Mutating a nanobody against a Bacteroides BRCT domain

The target was a BRCT domain-containing protein from Bacteroides faecis, and the sequence used may represent just one domain of it. The site was a mostly helical patch, with hydrophobic side chains and a tyrosine among polar and acidic residues.

Target sequence: MLEGKCKGWSICMSGFRDSNLEEVITSEGGKIVSGVSKKTTHLVVKDKSANSSKISKAKLLGIPILSIEEFYGILNN

Starting nanobody: EVQLVESGGGLVQAGESLRLSCAASGSLSYIVKMGWYRQPPGKQREGVAAILVTGTTRYAESVKGRFAISKANAKNTVYLQMNSLRPEDTAVYYCKVPKIGDSYWGQGTQVTVSS

All structures and binding effects described here were computed, not measured. Residues are numbered sequentially along each chain, without an antibody numbering scheme.

In the starting model, the nanobody's CDR1 loop lay against target Tyr72, CDR2 gathered around target Glu28, and CDR3 hydrogen-bonded to target Asp18 and Asn20. Each nanobody mutant was built from and compared with the best design so far, called the reference.

The first mutation, Ser103Asp, replaced a CDR3 serine that hydrogen-bonded to target Asn20. The predicted effect was negative. Aspartate also bonded to that asparagine, so the contacts did not explain the decline, though an extra negative charge near an acidic surface may have been costly.

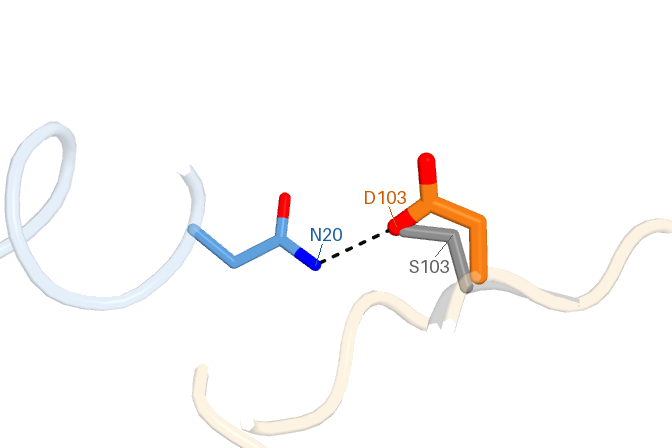
Ser103Asp beside target Asn20, with the old side chain in gray, the new one in orange and the target in blue. Here and below, any dashes link polar atoms that lie close in one sampled model; the text goes by what most predictions agree on, which may be fewer bonds.

Tyr30Pro/Ile31Tyr/Leu52Phe altered two loops. In CDR1, Tyr30 had rested on target Glu69 and Tyr72, and the Ile31 backbone had bonded to that same tyrosine. In CDR2, Leu52 had touched target Glu28. The modelled interface deteriorated sharply, leaving no reliable binding pose. Proline restricts the backbone and aromatic rings need room, but no single mutation could be blamed.

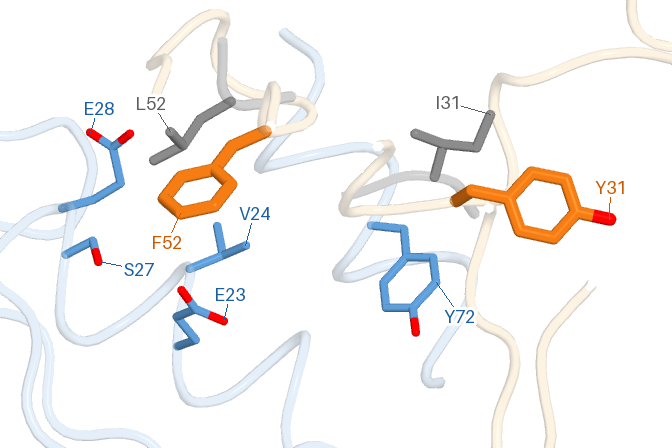
Leu52Phe and Ile31Tyr with target Glu23, Val24, Ser27, Glu28 and Tyr72.

Lys99Arg exchanged one positive residue for another in CDR3, where the lysine's backbone bonded to target Asn20. Computed binding went up, and this mutant became the reference. Arginine made the same backbone bond and no new contact, leaving the source of the gain unclear.

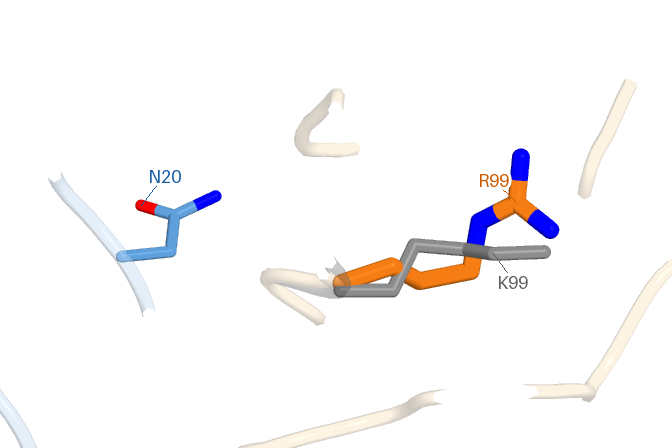
Lys99Arg next to target Asn20.

Tyr30Asn/Ile31Val/Thr54Trp changed the two CDR1 residues on target Tyr72, along with CDR2's Thr54, which sat against target Lys5, Glu28 and Leu75 and hydrogen-bonded to the glutamate. The combination was computed to be highly unfavorable, and the nanobody could not be placed with confidence. Tryptophan is far bulkier than threonine and lacks its hydroxyl, although the CDR1 mutations could have mattered as much.

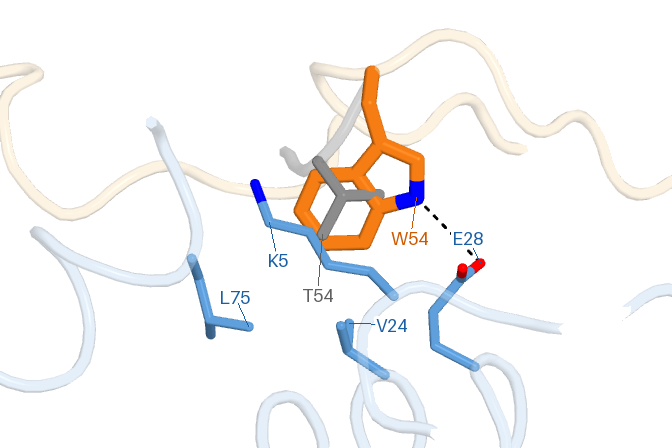
Thr54Trp among target Lys5, Val24, Glu28 and Leu75.

Leu52Ile swapped the leucine touching target Glu28 for its isomer. Computed binding fell steeply, and no dependable pose emerged. Isoleucine branches one carbon closer to the backbone, which suggested that shape mattered here even when size and hydrophobicity were preserved.

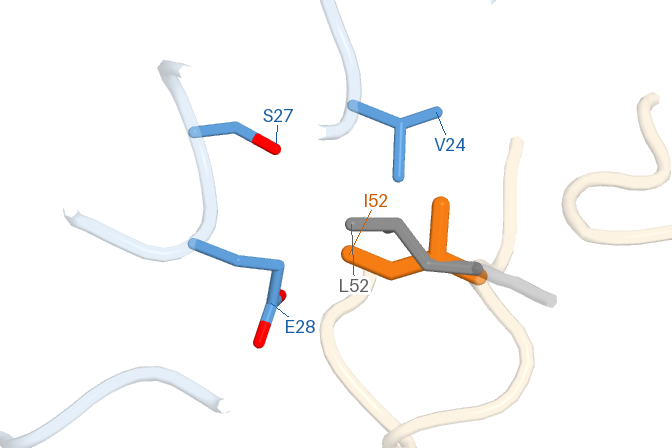
Leu52Ile with target Val24, Ser27 and Glu28.

Val32Leu lengthened a CDR1 side chain that lay against target Asn20, Val24 and Tyr72. The modelled interface improved, and the mutation joined Arg99 in the reference. Leucine kept those neighbors and also reached target Leu21. In this background, it may have filled the hydrophobic part of the site more fully.

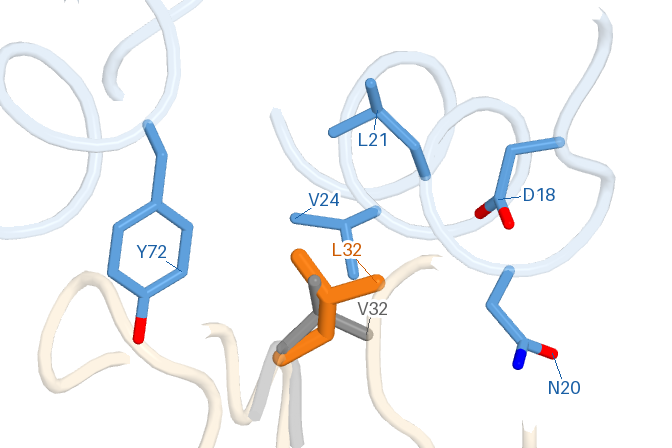
Val32Leu amid target Asp18, Asn20, Leu21, Val24 and Tyr72.

Tyr30Leu/Arg99Lys/Asp102Ala removed the ring resting on target Glu69 and Tyr72 and changed two CDR3 residues whose backbones bonded to target Asn20. This set was expected to hurt binding. Both backbone bonds survived, but Leu30 reached only target Tyr72. Elsewhere, Leu32 lost touch with target Val24, and Ile100 with target Asp18. Looser packing and the reversal of Lys99Arg were both plausible contributors.

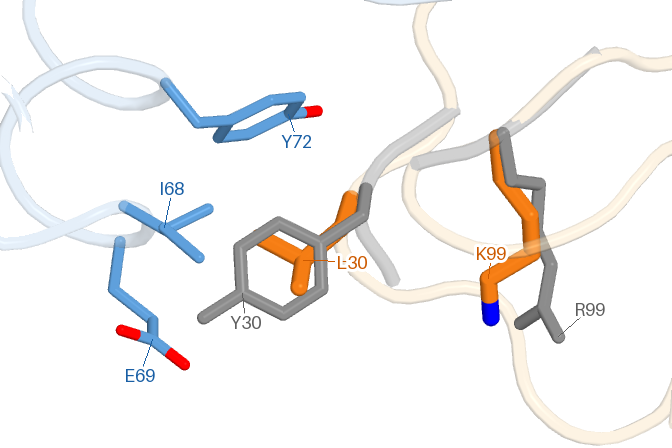
Tyr30Leu and Arg99Lys, shown with target Ile68, Glu69 and Tyr72.

Tyr30Leu was then made alone, again replacing the tyrosine on target Glu69 and Tyr72. Its predicted effect was strongly negative, with no trustworthy pose to inspect. The preceding triple mutant had carried the same leucine at less cost, so its effect apparently depended on the surrounding sequence.

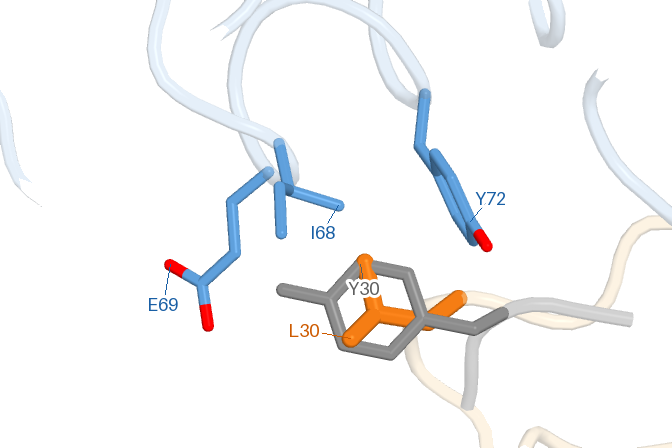
Tyr30Leu near target Ile68, Glu69 and Tyr72.

Leu52Lys put a positive charge where leucine had leaned on target Glu28. Computed binding was about the same, and the reference kept Leu52. Lysine still lay against the glutamate, formed a salt bridge with it and hydrogen-bonded to target Ser27. However, Thr54 lost contact with target Leu75, and Arg58 lost its bond to the target Ser27 backbone. The gains and losses may have cancelled.

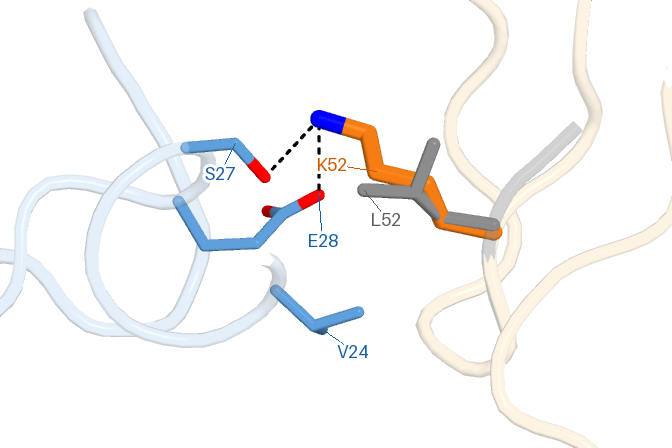
Leu52Lys alongside target Val24, Ser27 and Glu28.

Gly101Ser added a small side chain to the CDR3 glycine whose backbone bonded to target Asp18. The modelled interface deteriorated greatly. Serine made no persistent contact with the target. Glycine can adopt backbone angles that strain other residues, and the loop may have needed that freedom to form the bond.

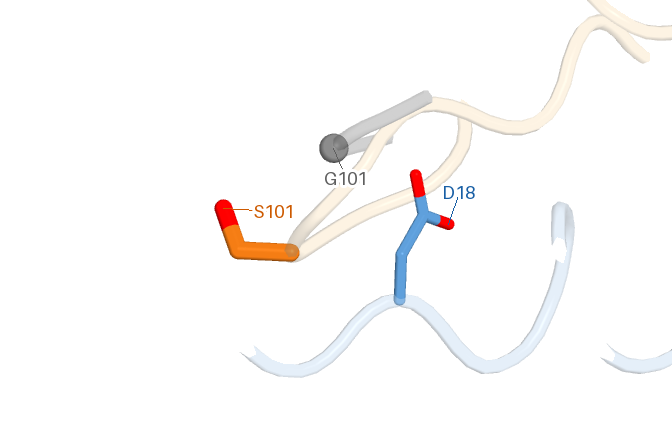
Gly101Ser with target Asp18.

Gly101His placed a larger, aromatic residue at the same link to target Asp18. It was computed to be very unfavorable. Histidine found no stable partner, and all three loops were affected: Leu32 left target Val24, Arg58 lost its bond to target Ser27, and Asp102 lost its backbone bond to target Asn20. A distorted CDR3 may have shifted the whole nanobody.

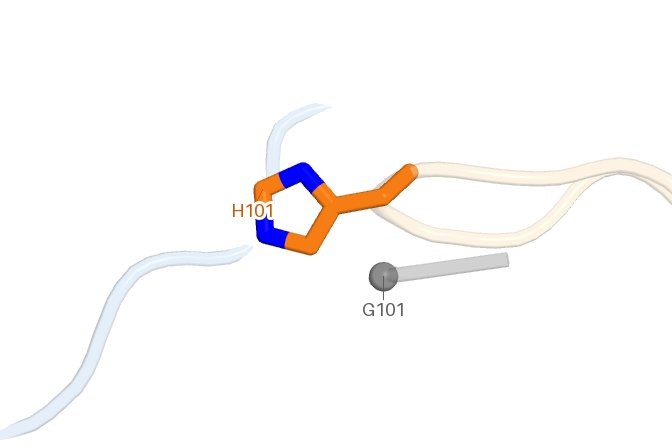
Gly101His, with the old binder laid onto the new pose and no target residue close enough to draw.

Asp102Gly removed the side chain from the neighboring CDR3 residue, which bonded to target Asn20 through its backbone. Computed binding dropped a long way. Glycine held no lasting contact, whereas alanine had kept the bond in an earlier triple mutant. Extra flexibility at this position may have unsettled the backbone.

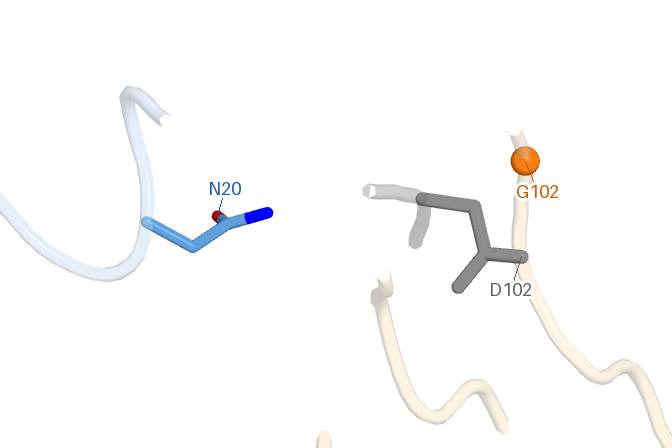
Asp102Gly with target Asn20.

Gly101Asp introduced an acid in place of the glycine bonded to target Asp18. The predicted effect was large and negative. Aspartate did not engage the target consistently, and the contacts of Ile31 with target Tyr72, Leu52 with target Glu28 and Arg58 with target Ser27 disappeared. Charge repulsion was possible, but the serine and histidine results pointed to the loss of glycine as the shared cause.

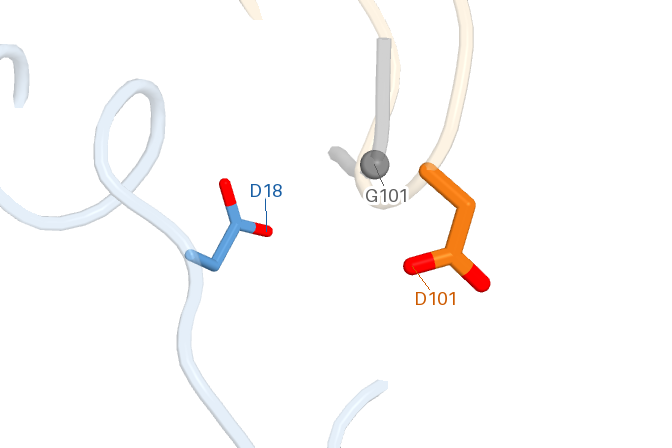
Gly101Asp shown with target Asp18.

Ile31Leu moved a branch point in the CDR1 residue whose backbone bonded to target Tyr72. It was expected to hurt severely, and the model gave no convincing pose. The isoleucine side chain may have supported the loop's shape, which would explain why a backbone contact was so sensitive to substitution.

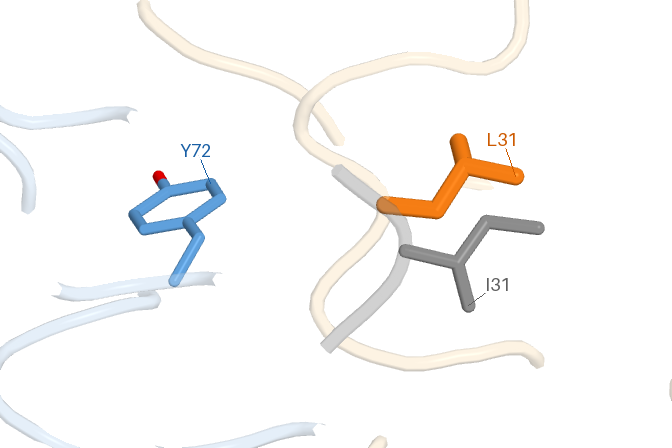
Ile31Leu with target Tyr72.

Arg58Thr shortened the CDR2 residue that hydrogen-bonded to the backbone of target Ser27. The modelled interface deteriorated markedly. Threonine had no regular contact with the target, and Leu52 came away from target Glu28. The cost may have reflected a wider disturbance of CDR2 more than the missing bond itself.

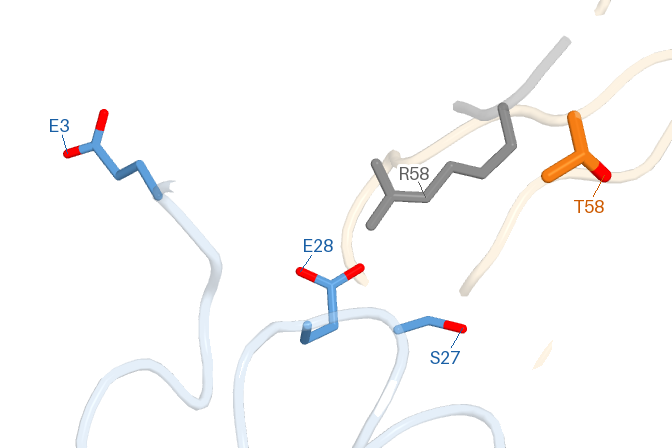
Arg58Thr with target Glu3, Ser27 and Glu28.

Tyr30Leu/Arg58Leu/Pro98Asn changed one residue in each loop. Tyr30 had touched target Glu69 and Tyr72, Arg58 had bonded to target Ser27, and Pro98 had rested on target Asn20. Together the mutations were computed to be favorable, and all three entered the reference. Leu30 touched only target Tyr72, Leu58 had no consistent partner, and Asn98 stayed against target Asn20.

These contacts did not explain the gain. Replacing proline might have let CDR3 settle differently, but Pro98Asn was never tested alone. Notably, Tyr30Leu, so damaging by itself, was acceptable in this company.

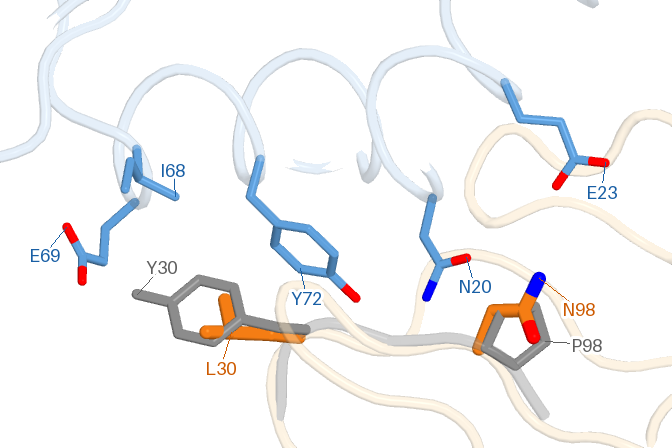
Tyr30Leu and Pro98Asn with target Asn20, Glu23, Ile68, Glu69 and Tyr72.

Leu30Ile/Leu32Lys/Leu52Ser replaced three leucines: Leu30 on target Tyr72, Leu32 among target Asn20, Leu21, Val24 and Tyr72, and Leu52 on target Glu28. Computed binding went down sharply, and the pose became uncertain. Burying a lysine among hydrophobic residues was a likely cost, though it could not be separated from the other two mutations.

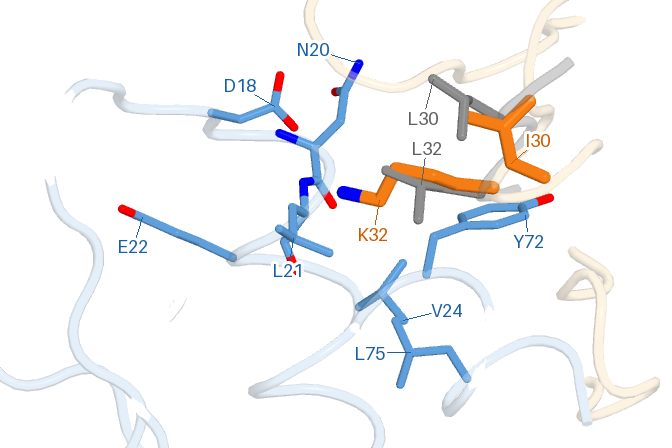
Leu32Lys and Leu30Ile, with the mutant laid onto the earlier design's pose, near target residues including Asn20, Leu21, Val24 and Tyr72.

Leu32Val restored the original residue where leucine touched target Asn20, Leu21, Val24 and Tyr72. The predicted effect was roughly neutral, so Leu32 stayed. Valine fell short of target Leu21, but the nanobody's Ile100 picked up that contact. This compensation may explain why leucine's earlier advantage did not reappear.

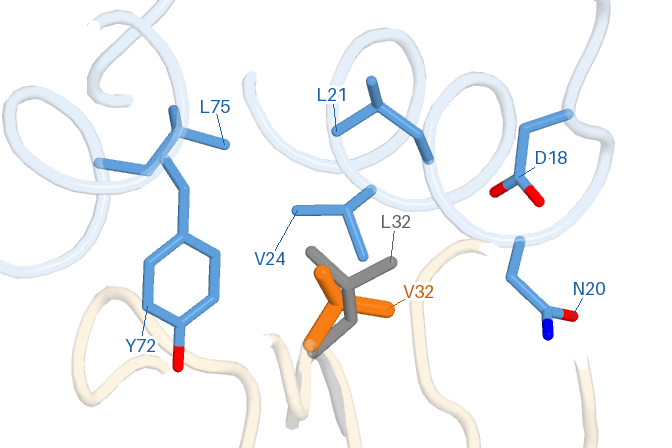
Leu32Val amid target Asp18, Asn20, Leu21, Val24, Tyr72 and Leu75.

The best design overall carried Tyr30Leu/Val32Leu/Arg58Leu/Pro98Asn/Lys99Arg. Its interface was predicted with confidence, and its computed binding was far better than that of the starting nanobody.

Final nanobody: EVQLVESGGGLVQAGESLRLSCAASGSLSLILKMGWYRQPPGKQREGVAAILVTGTTLYAESVKGRFAISKANAKNTVYLQMNSLRPEDTAVYYCKVNRIGDSYWGQGTQVTVSS

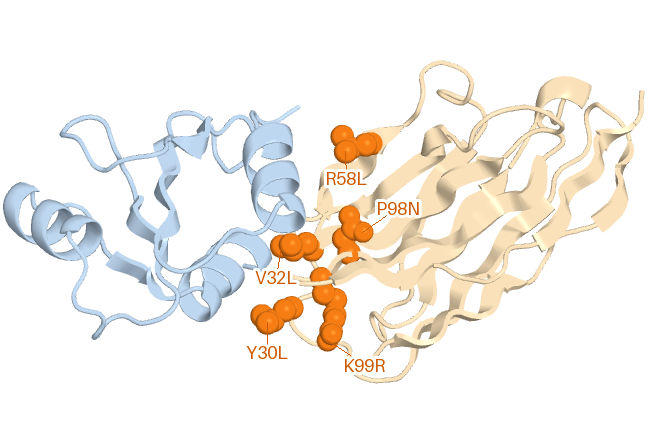
The whole final complex, with the target in pale blue, the binder in pale orange and the side chains that differ from the start as orange spheres.

Against this target, the predictions favored hydrophobic packing flanked by hydrogen bonds. In CDR1, that meant leucine or valine at position 32, facing target Val24 and Tyr72, and isoleucine at 31. Position 30 accepted tyrosine or, with suitable accompanying mutations, leucine. The final model also placed Val53 against target Tyr72, Leu75 and Asn76, Ile100 against target Asp18, Ile68 and Tyr72, and Lys33 in a salt bridge with target Glu23, although those three nanobody positions were never varied.

Around target Glu28, the favored CDR2 kept hydrogen-bonding threonines at 54 and 56, with leucine or lysine at 52. Position 58 did not always need to touch the target. CDR3 held target Asp18 and Asn20 largely through the backbones of residues 99, 101 and 102. There, the predictions favored arginine at 99, glycine at 101, aspartate over glycine at 102, and serine over aspartate at 103, with asparagine at 98 supported only in combination.

The changes they most clearly disfavored were adding a side chain at 101, removing the one at 102, and making Tyr30Leu or Arg58Thr alone. Swaps between leucine and isoleucine at 31 and 52 were also ones to avoid, however conservative they looked.